Scientist: What catches my eye on this target is a phenylalanine on a strand, close to a helix studded with valines. The target is a DUF2922 domain-containing protein from Listeriaceae, possibly one domain of it: MKLIATVLFDNGTLSKYTCDYTSEESDVLDGVIEVVQDIYQNSGNGFVTIPGGPNEVGTLINVAKTSAITFEVIEEDVNES
The binder is a nanobody, and the starting sequence is: QVQLQESGGGLVQAGGSLRLSCAASGIALSKFAAAWYRQTPGKQRERIAIIYKDGSTEYVDSVKGRFTISRDDAKNTMYLQMNSLIPEDTAVYYCNLGILGPAVSIEFWGRGTQVTVSS

Predicted structure:
Amino acid sequence: MKLIATVLFDNGTLSKYTCDYTSEESDVLDGVIEVVQDIYQNSGNGFVTIPGGPNEVGTLINVAKTSAITFEVIEEDVNES
Amino acid sequence: QVQLQESGGGLVQAGGSLRLSCAASGIALSKFAAAWYRQTPGKQRERIAIIYKDGSTEYVDSVKGRFTISRDDAKNTMYLQMNSLIPEDTAVYYCNLGILGPAVSIEFWGRGTQVTVSS
């Protein structure tokens, strides 16, 4: 499966971030969503990290500078050839 | 608004003990796994202990049996008890709160406290 994070920044920029995802991580994802919601509701701060690649250099997203974050879990096609 | 404040660092002789505290404000500690990291100049920051929401703990081998991480969610504070300190434990110690996954994470960091162990 893939996770897609779509981020609308306060300056109007829309960015998409994609990484590998497994269903075993659903509780982690739910927890991250809950904390992001708390940040928005309380005008708080925080950073969401999405992994970058083989060297594990991720992207840090400053939640305080975003207007919206959407997470989607997408199943990949089976029987690819 | 979210602040993590470390305290309890300082200078101690080898064989001595220190207790580090990390007080969280603006966020509920109970929502997170809590961890201690340390860093020496010129090296990468290393996680040395973590305590999960369910109270289970993990340590790196270099501190097992000497360091104990704990949490008090009612006081919104976590702790690191450091016993049998050696000069190699000299570092800046950081507290960290996280919801950590391979795909997505969210974290908060303290500013760090210096621990110096003299021989």

Colleague: That phenylalanine is Phe47. The helix offers Val28, Val32 and Val35, but also the acidic Glu25 and Glu34, so the site mixes greasy and charged ground. Both chains are numbered straight along the sequence. Structures and outcomes here are all computed, with no assay behind them, so real binding remains unknown. For the starting design, the model finds no reliable placement on the target.

Scientist: Start with Ala103→Ile, in the binder's third loop. I can't say what Ala103 touches, since the start has no dependable pose. Could the change boost predicted affinity for the target?

Colleague: No, it likely reduces binding, by a plain margin, so the starting design stays the current lead. Ile103 has no trustworthy position either, so the contacts can't explain the drop.

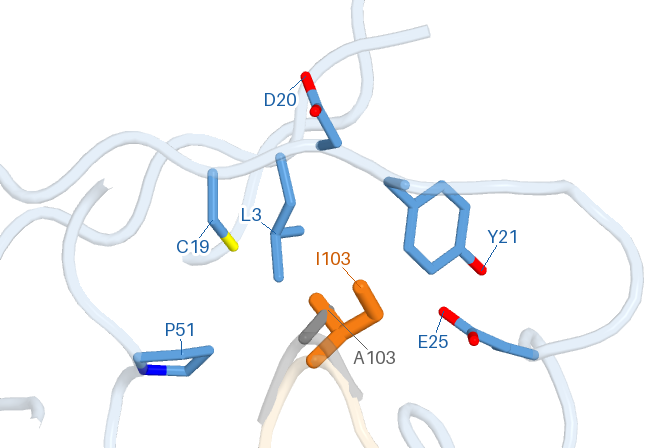
Close-up of Ala103→Ile, with the old side chain in gray, the new one in orange and target residues including Leu3, Tyr21 and Glu25 in blue. Throughout, dashed lines are the polar contacts of just the one model drawn; the discussion ignores those that don't recur across predictions.

Scientist: Next is Gly101→Tyr/Phe108→Tyr, both in the third loop, again with no known contacts beforehand. Is this candidate expected to keep, gain or lose binding to the target?

Colleague: It is likely to lose binding, again plainly, and the start is kept. Neither tyrosine gets a reliable placement. With two changes made together and no contacts to read, the loss can't be pinned on either.

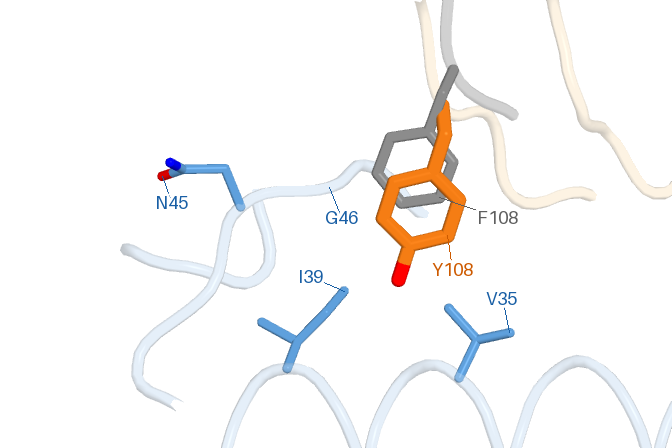
Close-up of Phe108→Tyr, with the target's Val35, Ile39, Asn45 and Gly46.

Scientist: Now Asp54→Gly in the second loop, together with Ser105→Arg in the third. The old contacts are still unknown. What happens to predicted binding when the binder carries both?

Colleague: Binding probably improves, plainly, and this candidate becomes the current lead. The model now places the binder. Arg105 packs against the target's Thr49 and pairs with it backbone to backbone, while Gly54 has no lasting contact. That makes the arginine the likelier contributor, but the two changes aren't separated.

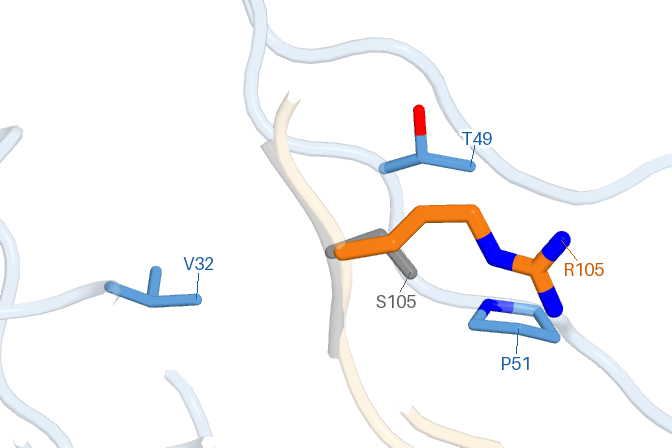
Close-up of Ser105→Arg, with the target's Val32, Thr49 and Pro51.

Scientist: With a pose, I can name contacts. Lys31, in the first loop, lies against the target's Glu34 and forms salt bridges with Glu34 and Asp38. Val104 packs on Leu3, Leu29 and Val32. Would Lys31→Tyr/Val104→Glu disrupt predicted binding?

Colleague: Yes, binding is disrupted, and by a large margin, so the current lead stands. Neither new residue has a dependable position. Tyrosine lacks lysine's positive charge, and glutamate puts a negative charge among greasy side chains. Either could plausibly hurt, but their shares are unknown.

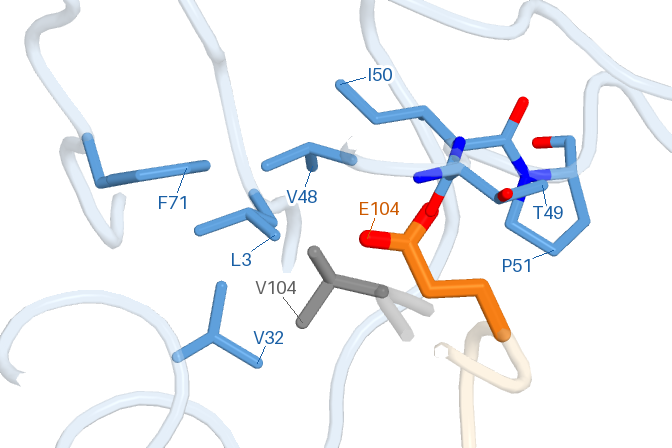
Close-up of Val104→Glu laid onto the earlier design's pose, with the target's Leu3, Val32, Ile50 and Phe71.

Scientist: Then I'm planning to introduce Val104→Leu/Glu107→Pro. Val104 has the greasy contacts just mentioned, and Glu107 only grazes the target's Phe47. What happens to predicted binding?

Colleague: Binding decreases, heavily, and the candidate is dropped. The model loses its hold on the pose. Leucine is as greasy as valine, so polarity can't be the trouble there. Its extra bulk or proline's stiffness may be, but the pair doesn't say which.

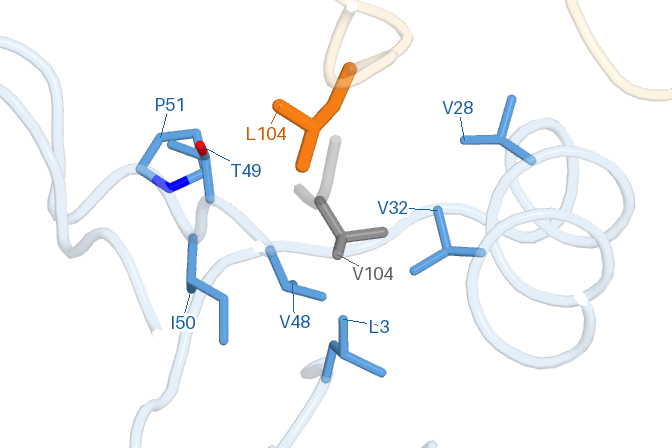
Close-up of Val104→Leu laid onto the earlier design's pose, with the target's Leu3, Val28, Val32 and Ile50.

Scientist: Consider Gly26→His in the first loop with Ile99→Trp in the third. Gly26 lightly meets the target's Asn42, while Ile99 packs on Val28, Gly31 and Val32. Could this pair boost predicted affinity?

Colleague: No, it likely reduces binding, and the drop is large. The current lead is unchanged. Neither replacement is placed with confidence. Tryptophan may be too big for the space isoleucine fills, though histidine came along and could share the blame.

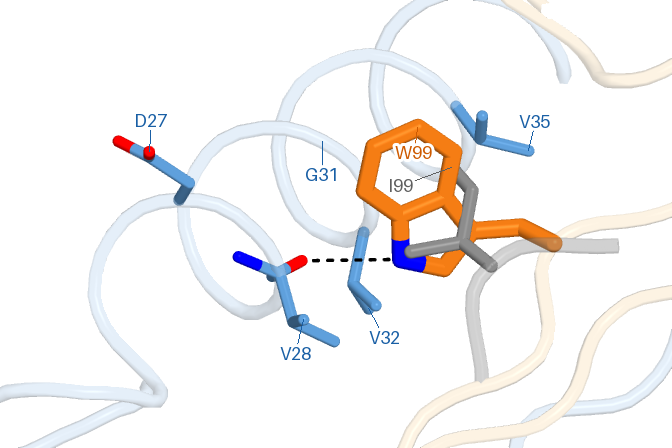
Close-up of Ile99→Trp, with the target's Val28, Gly31, Val32 and Val35.

Scientist: What about Lys53→Arg in the second loop with Leu100→Tyr in the third? Lys53 has no lasting target contact, and Leu100 just brushes Val28. Is the candidate expected to keep, gain or lose binding?

Colleague: It is likely to gain binding, plainly, and it becomes the current lead. Arg53 still has no lasting contact, and Tyr100 still only brushes Val28. The differences lie nearby: Pro102 now pairs backbone to backbone with the target's Gly52 and Gly53, and Ala103 does so with Gly52. Val104 gives up Leu29, and Ile106 gives up Phe47. The contacts don't show how either change brings this about.

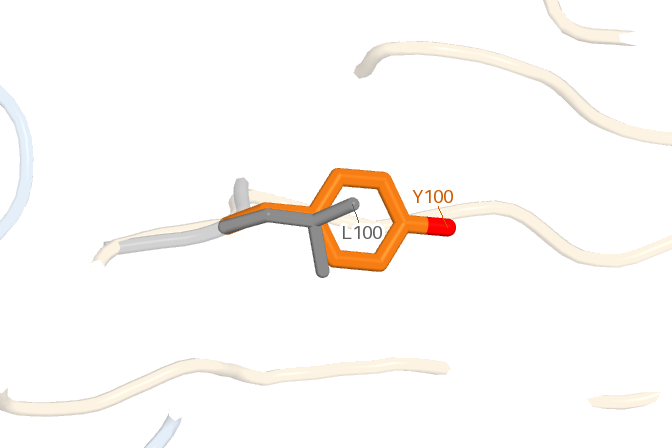
Close-up of Leu100→Tyr, where no target residue is close enough to be drawn.

Scientist: Back to Val104, which in this lead packs on the target's Leu3, Val32 and Ile50. What happens to predicted binding when the binder carries Val104→Pro, alone this time?

Colleague: Binding probably deteriorates, severely, so the valine stays. Pro104 has no reliable placement. Proline is not polar, so lost greasiness is a poor explanation; its rigid ring may suit this stretch of loop badly.

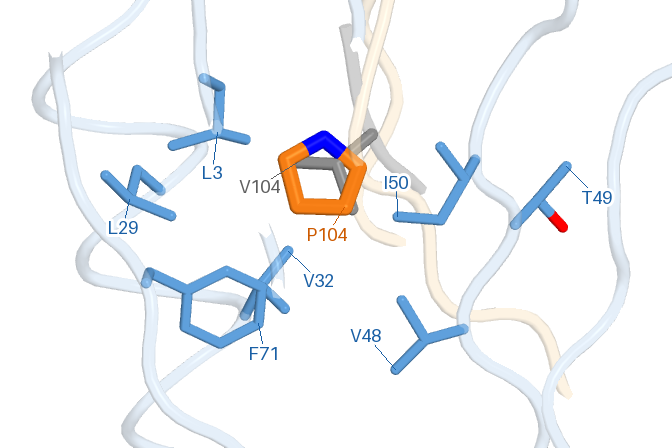
Close-up of Val104→Pro, with the target's Leu3, Val32, Ile50 and Phe71.

Scientist: Arg105 now packs on the target's Thr49 and Gly52. Its backbone pairs with that of Thr49, and its side chain hydrogen-bonds to the backbone of Gly52. Would Arg105→Leu disrupt predicted binding?

Colleague: Yes, binding is disrupted, with a large loss, and the current lead keeps its arginine. Leu105 has no dependable position. Leucine's side chain can't form hydrogen bonds, so losing the link to Gly52 is a likely part of the cost.

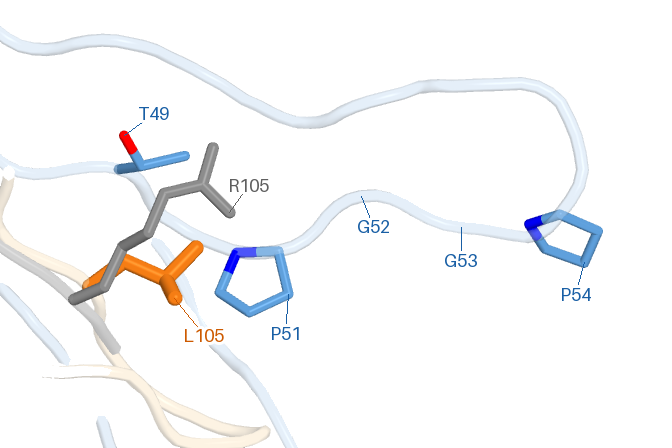
Close-up of Arg105→Leu, with the target's Thr49, Pro51, Gly52 and Gly53.

Scientist: I'm planning to introduce Pro102→Arg. Pro102 packs on the target's Glu25, and its backbone pairs with Gly52 and Gly53. What happens to predicted binding?

Colleague: Binding stays put, so the change isn't carried forward. Arg102 keeps both backbone pairings with the glycines, and its backbone also hydrogen-bonds to Glu25. Those retained pairings probably explain the tolerance. No salt bridge with Glu25 appears, despite the opposite charges.

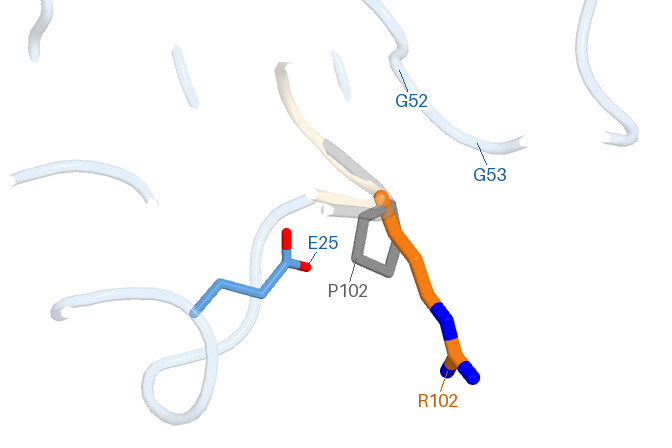
Close-up of Pro102→Arg, with the target's Glu25, Gly52 and Gly53.

Scientist: Ala103→Ile can be asked again, now that the pose is known. Ala103's backbone hydrogen-bonds to the target's Glu25 and pairs with the backbone of Gly52. Could the change boost predicted affinity in this setting?

Colleague: No, it likely reduces binding, this time by a large margin, and alanine stays. Ile103 can't be placed with confidence. As the contacts made here are through the backbone, the bulkier side chain may simply get in their way.

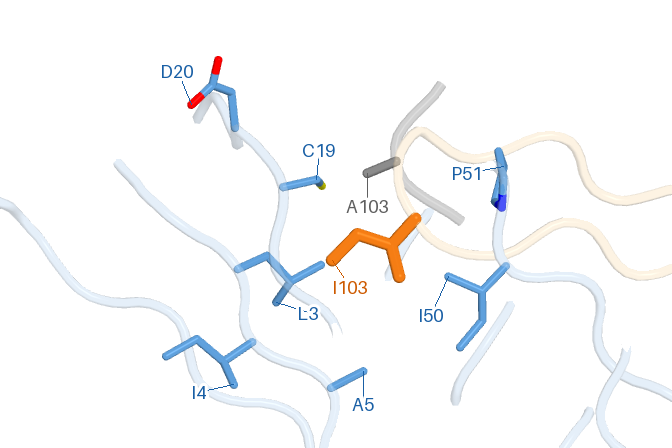
Close-up of Ala103→Ile in the later lead, with the target's Leu3, Cys19, Asp20 and Pro51.

Scientist: Phe108 packs on the target's Val35, Ile39, Asn45 and Gly46. Is the Phe108→Leu candidate expected to keep, gain or lose binding?

Colleague: It is likely to gain binding, by a large margin, and it becomes the current lead. Leu108 itself only skims those same four residues. Elsewhere, Trp109 now packs on the target's Phe47 and Val2 pairs backbone to backbone with Ser43, while Ile99 no longer packs on Val32. The smaller side chain may let its neighbours settle better.

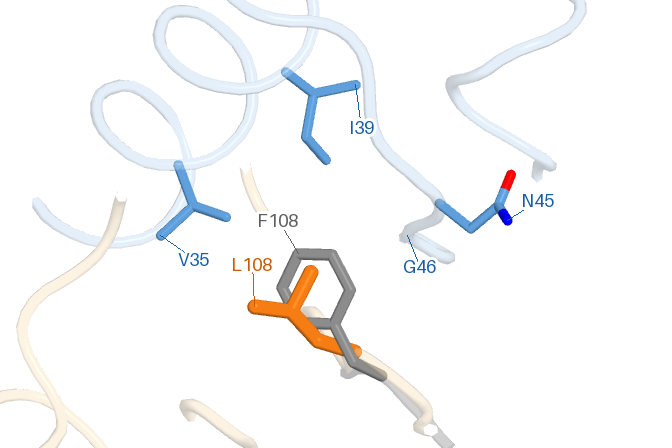
Close-up of Phe108→Leu, with the target's Val35, Ile39, Asn45 and Gly46.

Scientist: Gly101 has light contacts with the target's Glu25, Val28, Gly52 and Gly53. What happens to predicted binding when the binder carries Gly101→Lys?

Colleague: Binding probably deteriorates, by a large margin, and the glycine is kept. Lys101 has no trustworthy position. A positive charge near Glu25 might sound helpful, but the long side chain is probably too much for a spot filled by glycine.

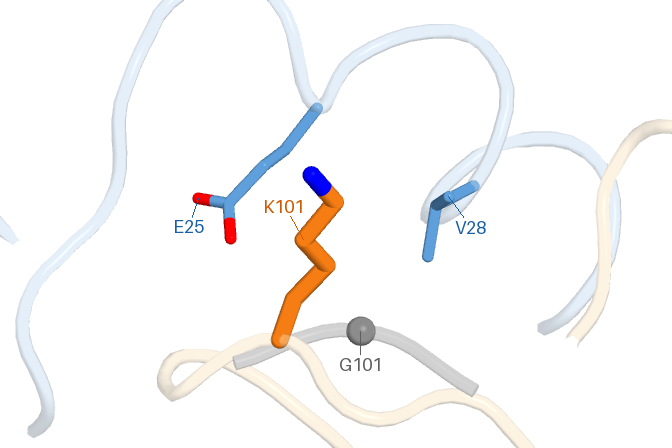
Close-up of Gly101→Lys, with the target's Glu25 and Val28.

Scientist: Take Arg105→Asp/Leu108→Ser. Arg105 still has its packing and hydrogen bonds at Thr49 and Gly52, and Leu108 still skims Val35, Ile39, Asn45 and Gly46. Would the pair disrupt predicted binding?

Colleague: Yes, binding is disrupted, again with a large loss, and the current lead remains. Neither new residue settles in the model. Aspartate is shorter than arginine and carries the opposite charge, so it may be unable to replace arginine's contacts. Serine's share can't be told apart.

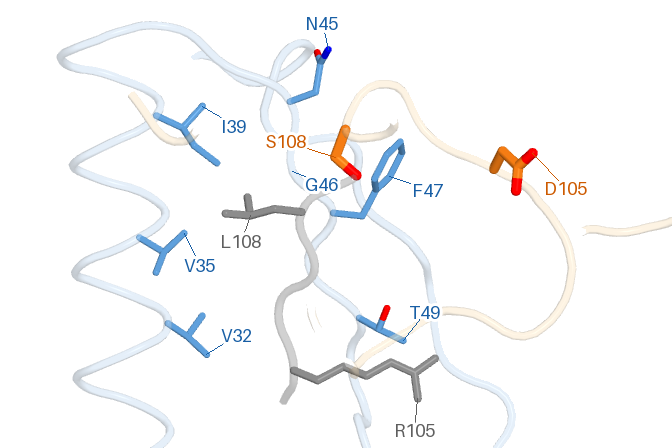
Close-up of Arg105→Asp/Leu108→Ser laid onto the earlier design's pose, with the target's Val35, Ile39, Phe47 and Thr49.

Scientist: I'm planning to introduce Gly101→Val/Ile106→Asn. Gly101 has the light contacts already described, and Ile106 packs on the target's Val32, Val35 and Val48. What happens to predicted binding?

Colleague: Binding decreases, by a large margin, so both changes are set aside. The pose is no longer dependable. Asparagine is a polar replacement among three valines, which may be costly, but valine's added bulk at 101 could matter too.

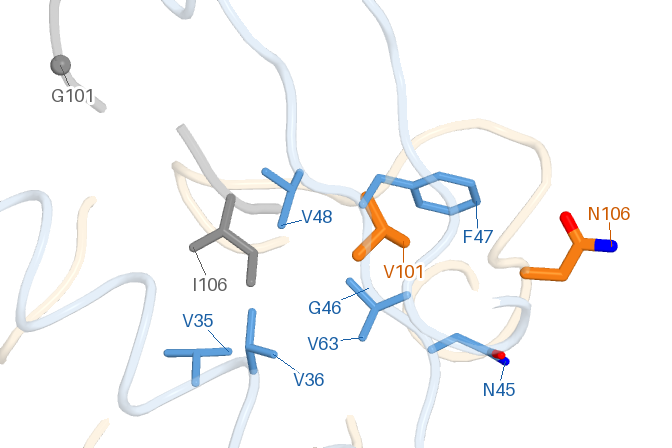
Close-up of Gly101→Val/Ile106→Asn laid onto the earlier design's pose, with the target's Val35, Val36, Phe47 and Val48.

Scientist: Tyr100 merely brushes the target's Val28. Could Tyr100→Phe boost predicted affinity?

Colleague: No, binding likely stays level, and the current lead keeps Tyr100. Phe100 brushes Val28 in the same way, and Ala103 additionally packs on Tyr21. The tyrosine's hydroxyl apparently adds little here.

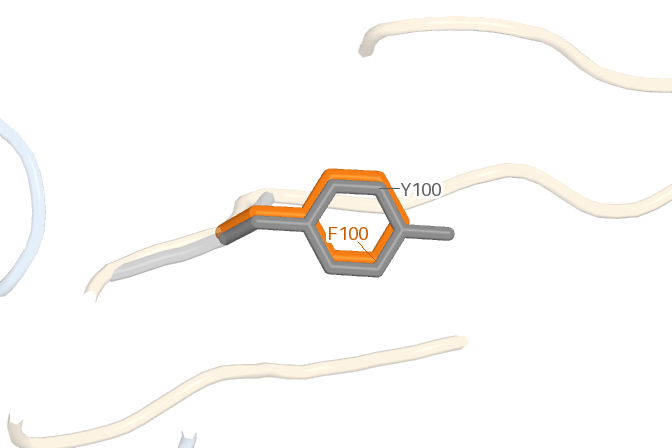
Close-up of Tyr100→Phe, where no target residue is close enough to be drawn.

Scientist: Glu107 pairs backbone to backbone with the target's Phe47. Is the Glu107→Leu candidate expected to keep, gain or lose binding?

Colleague: It is likely to lose binding, by a large margin, so glutamate stays. Yet Leu107 keeps the pairing with Phe47. Val104 swaps Ile50 for Phe71, Leu108 packs on Val35, and Trp109 gains a backbone pairing with Asn45. These contacts don't explain the loss.

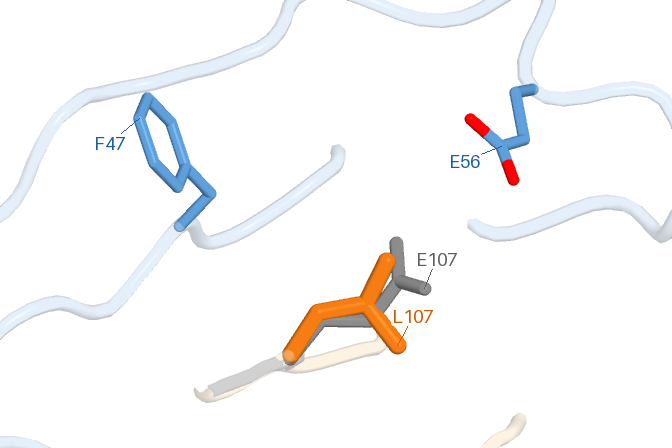
Close-up of Glu107→Leu, with the target's Phe47 and Glu56.

Scientist: And Ile106 alone, packed on the target's Val32, Val35 and Val48: what happens to predicted binding when the binder carries Ile106→Ser?

Colleague: Binding probably deteriorates, by a large margin, and the change is rejected. Ser106 has no reliable placement. A small polar side chain can't fill the greasy space among those valines as isoleucine does, which is the likely reason.

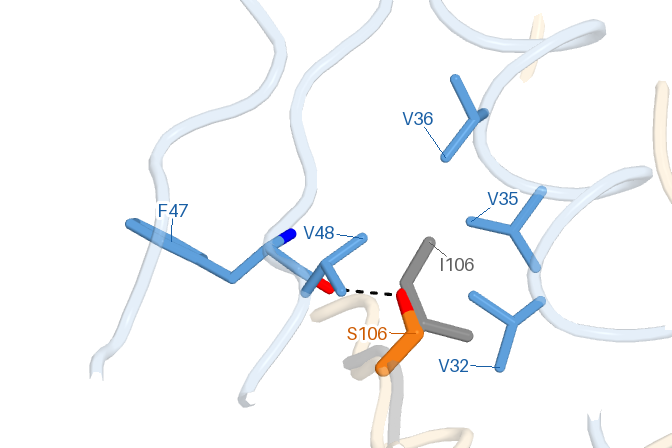
Close-up of Ile106→Ser, with the target's Val32, Val35, Phe47 and Val48.

Scientist: So which design comes out on top?

Colleague: The lead that carries Phe108→Leu, on top of Asp54→Gly/Ser105→Arg and Lys53→Arg/Leu100→Tyr. It is predicted to bind far better than the start, with a confident modelled interface. Its sequence is: QVQLQESGGGLVQAGGSLRLSCAASGIALSKFAAAWYRQTPGKQRERIAIIYRGGSTEYVDSVKGRFTISRDDAKNTMYLQMNSLIPEDTAVYYCNLGIYGPAVRIELWGRGTQVTVSS

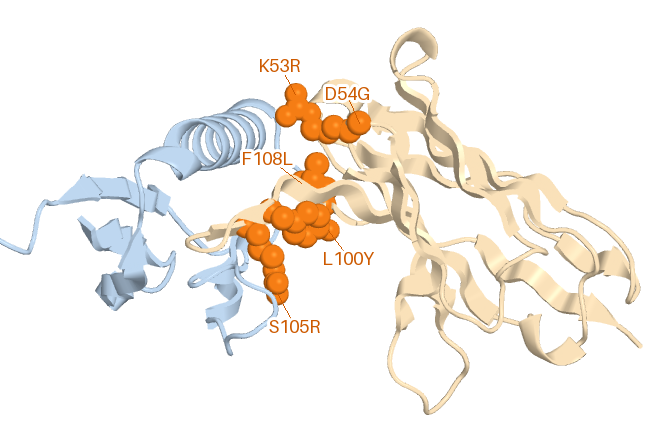
The whole complex, with the target in pale blue, the binder in pale orange and the side chains that differ from the start as orange spheres.

Scientist: What does this target want from a binder, then?

Colleague: Mostly a third loop that lies along the strand from Phe47 to Ile50 and the turn at Gly52 and Gly53, with greasy side chains facing the helix. The predictions favor isoleucine at 106, among Val32, Val35 and Val48; serine alone costs a lot, and asparagine fails in company. They favor valine at 104, against Leu3, Val32 and Ile50. Proline alone fails there, while glutamate and leucine were tried only with partners.

At 105 they favor arginine, whose side chain reaches the backbone of Gly52. Leucine alone loses heavily, and aspartate does too, though paired with another change.

Scientist: And where should side chains stay small?

Colleague: At 101 and 103. Lysine at 101 fails alone, tyrosine and valine fail in pairs, and isoleucine at 103 fails both times. At 108, leucine is favored over phenylalanine; tyrosine and serine there were tested only alongside other changes. Keep glutamate at 107, even though the contacts don't say why.

Scientist: What about the rest?

Colleague: Position 102 accepts proline or arginine, and 100 accepts tyrosine or phenylalanine, so there is freedom at both. Lys31, with its salt bridge to Glu34, and Ile99, against Val28 and Gly31, look worth keeping, but each was changed only in a pair. Trp109 on Phe47 and Val2 near Ser43 and Asp38 also belong to the modelled interface, though neither was varied. Above all, the predictions favor avoiding bulk where the loop's backbone meets the target, and avoiding polar groups among the valines.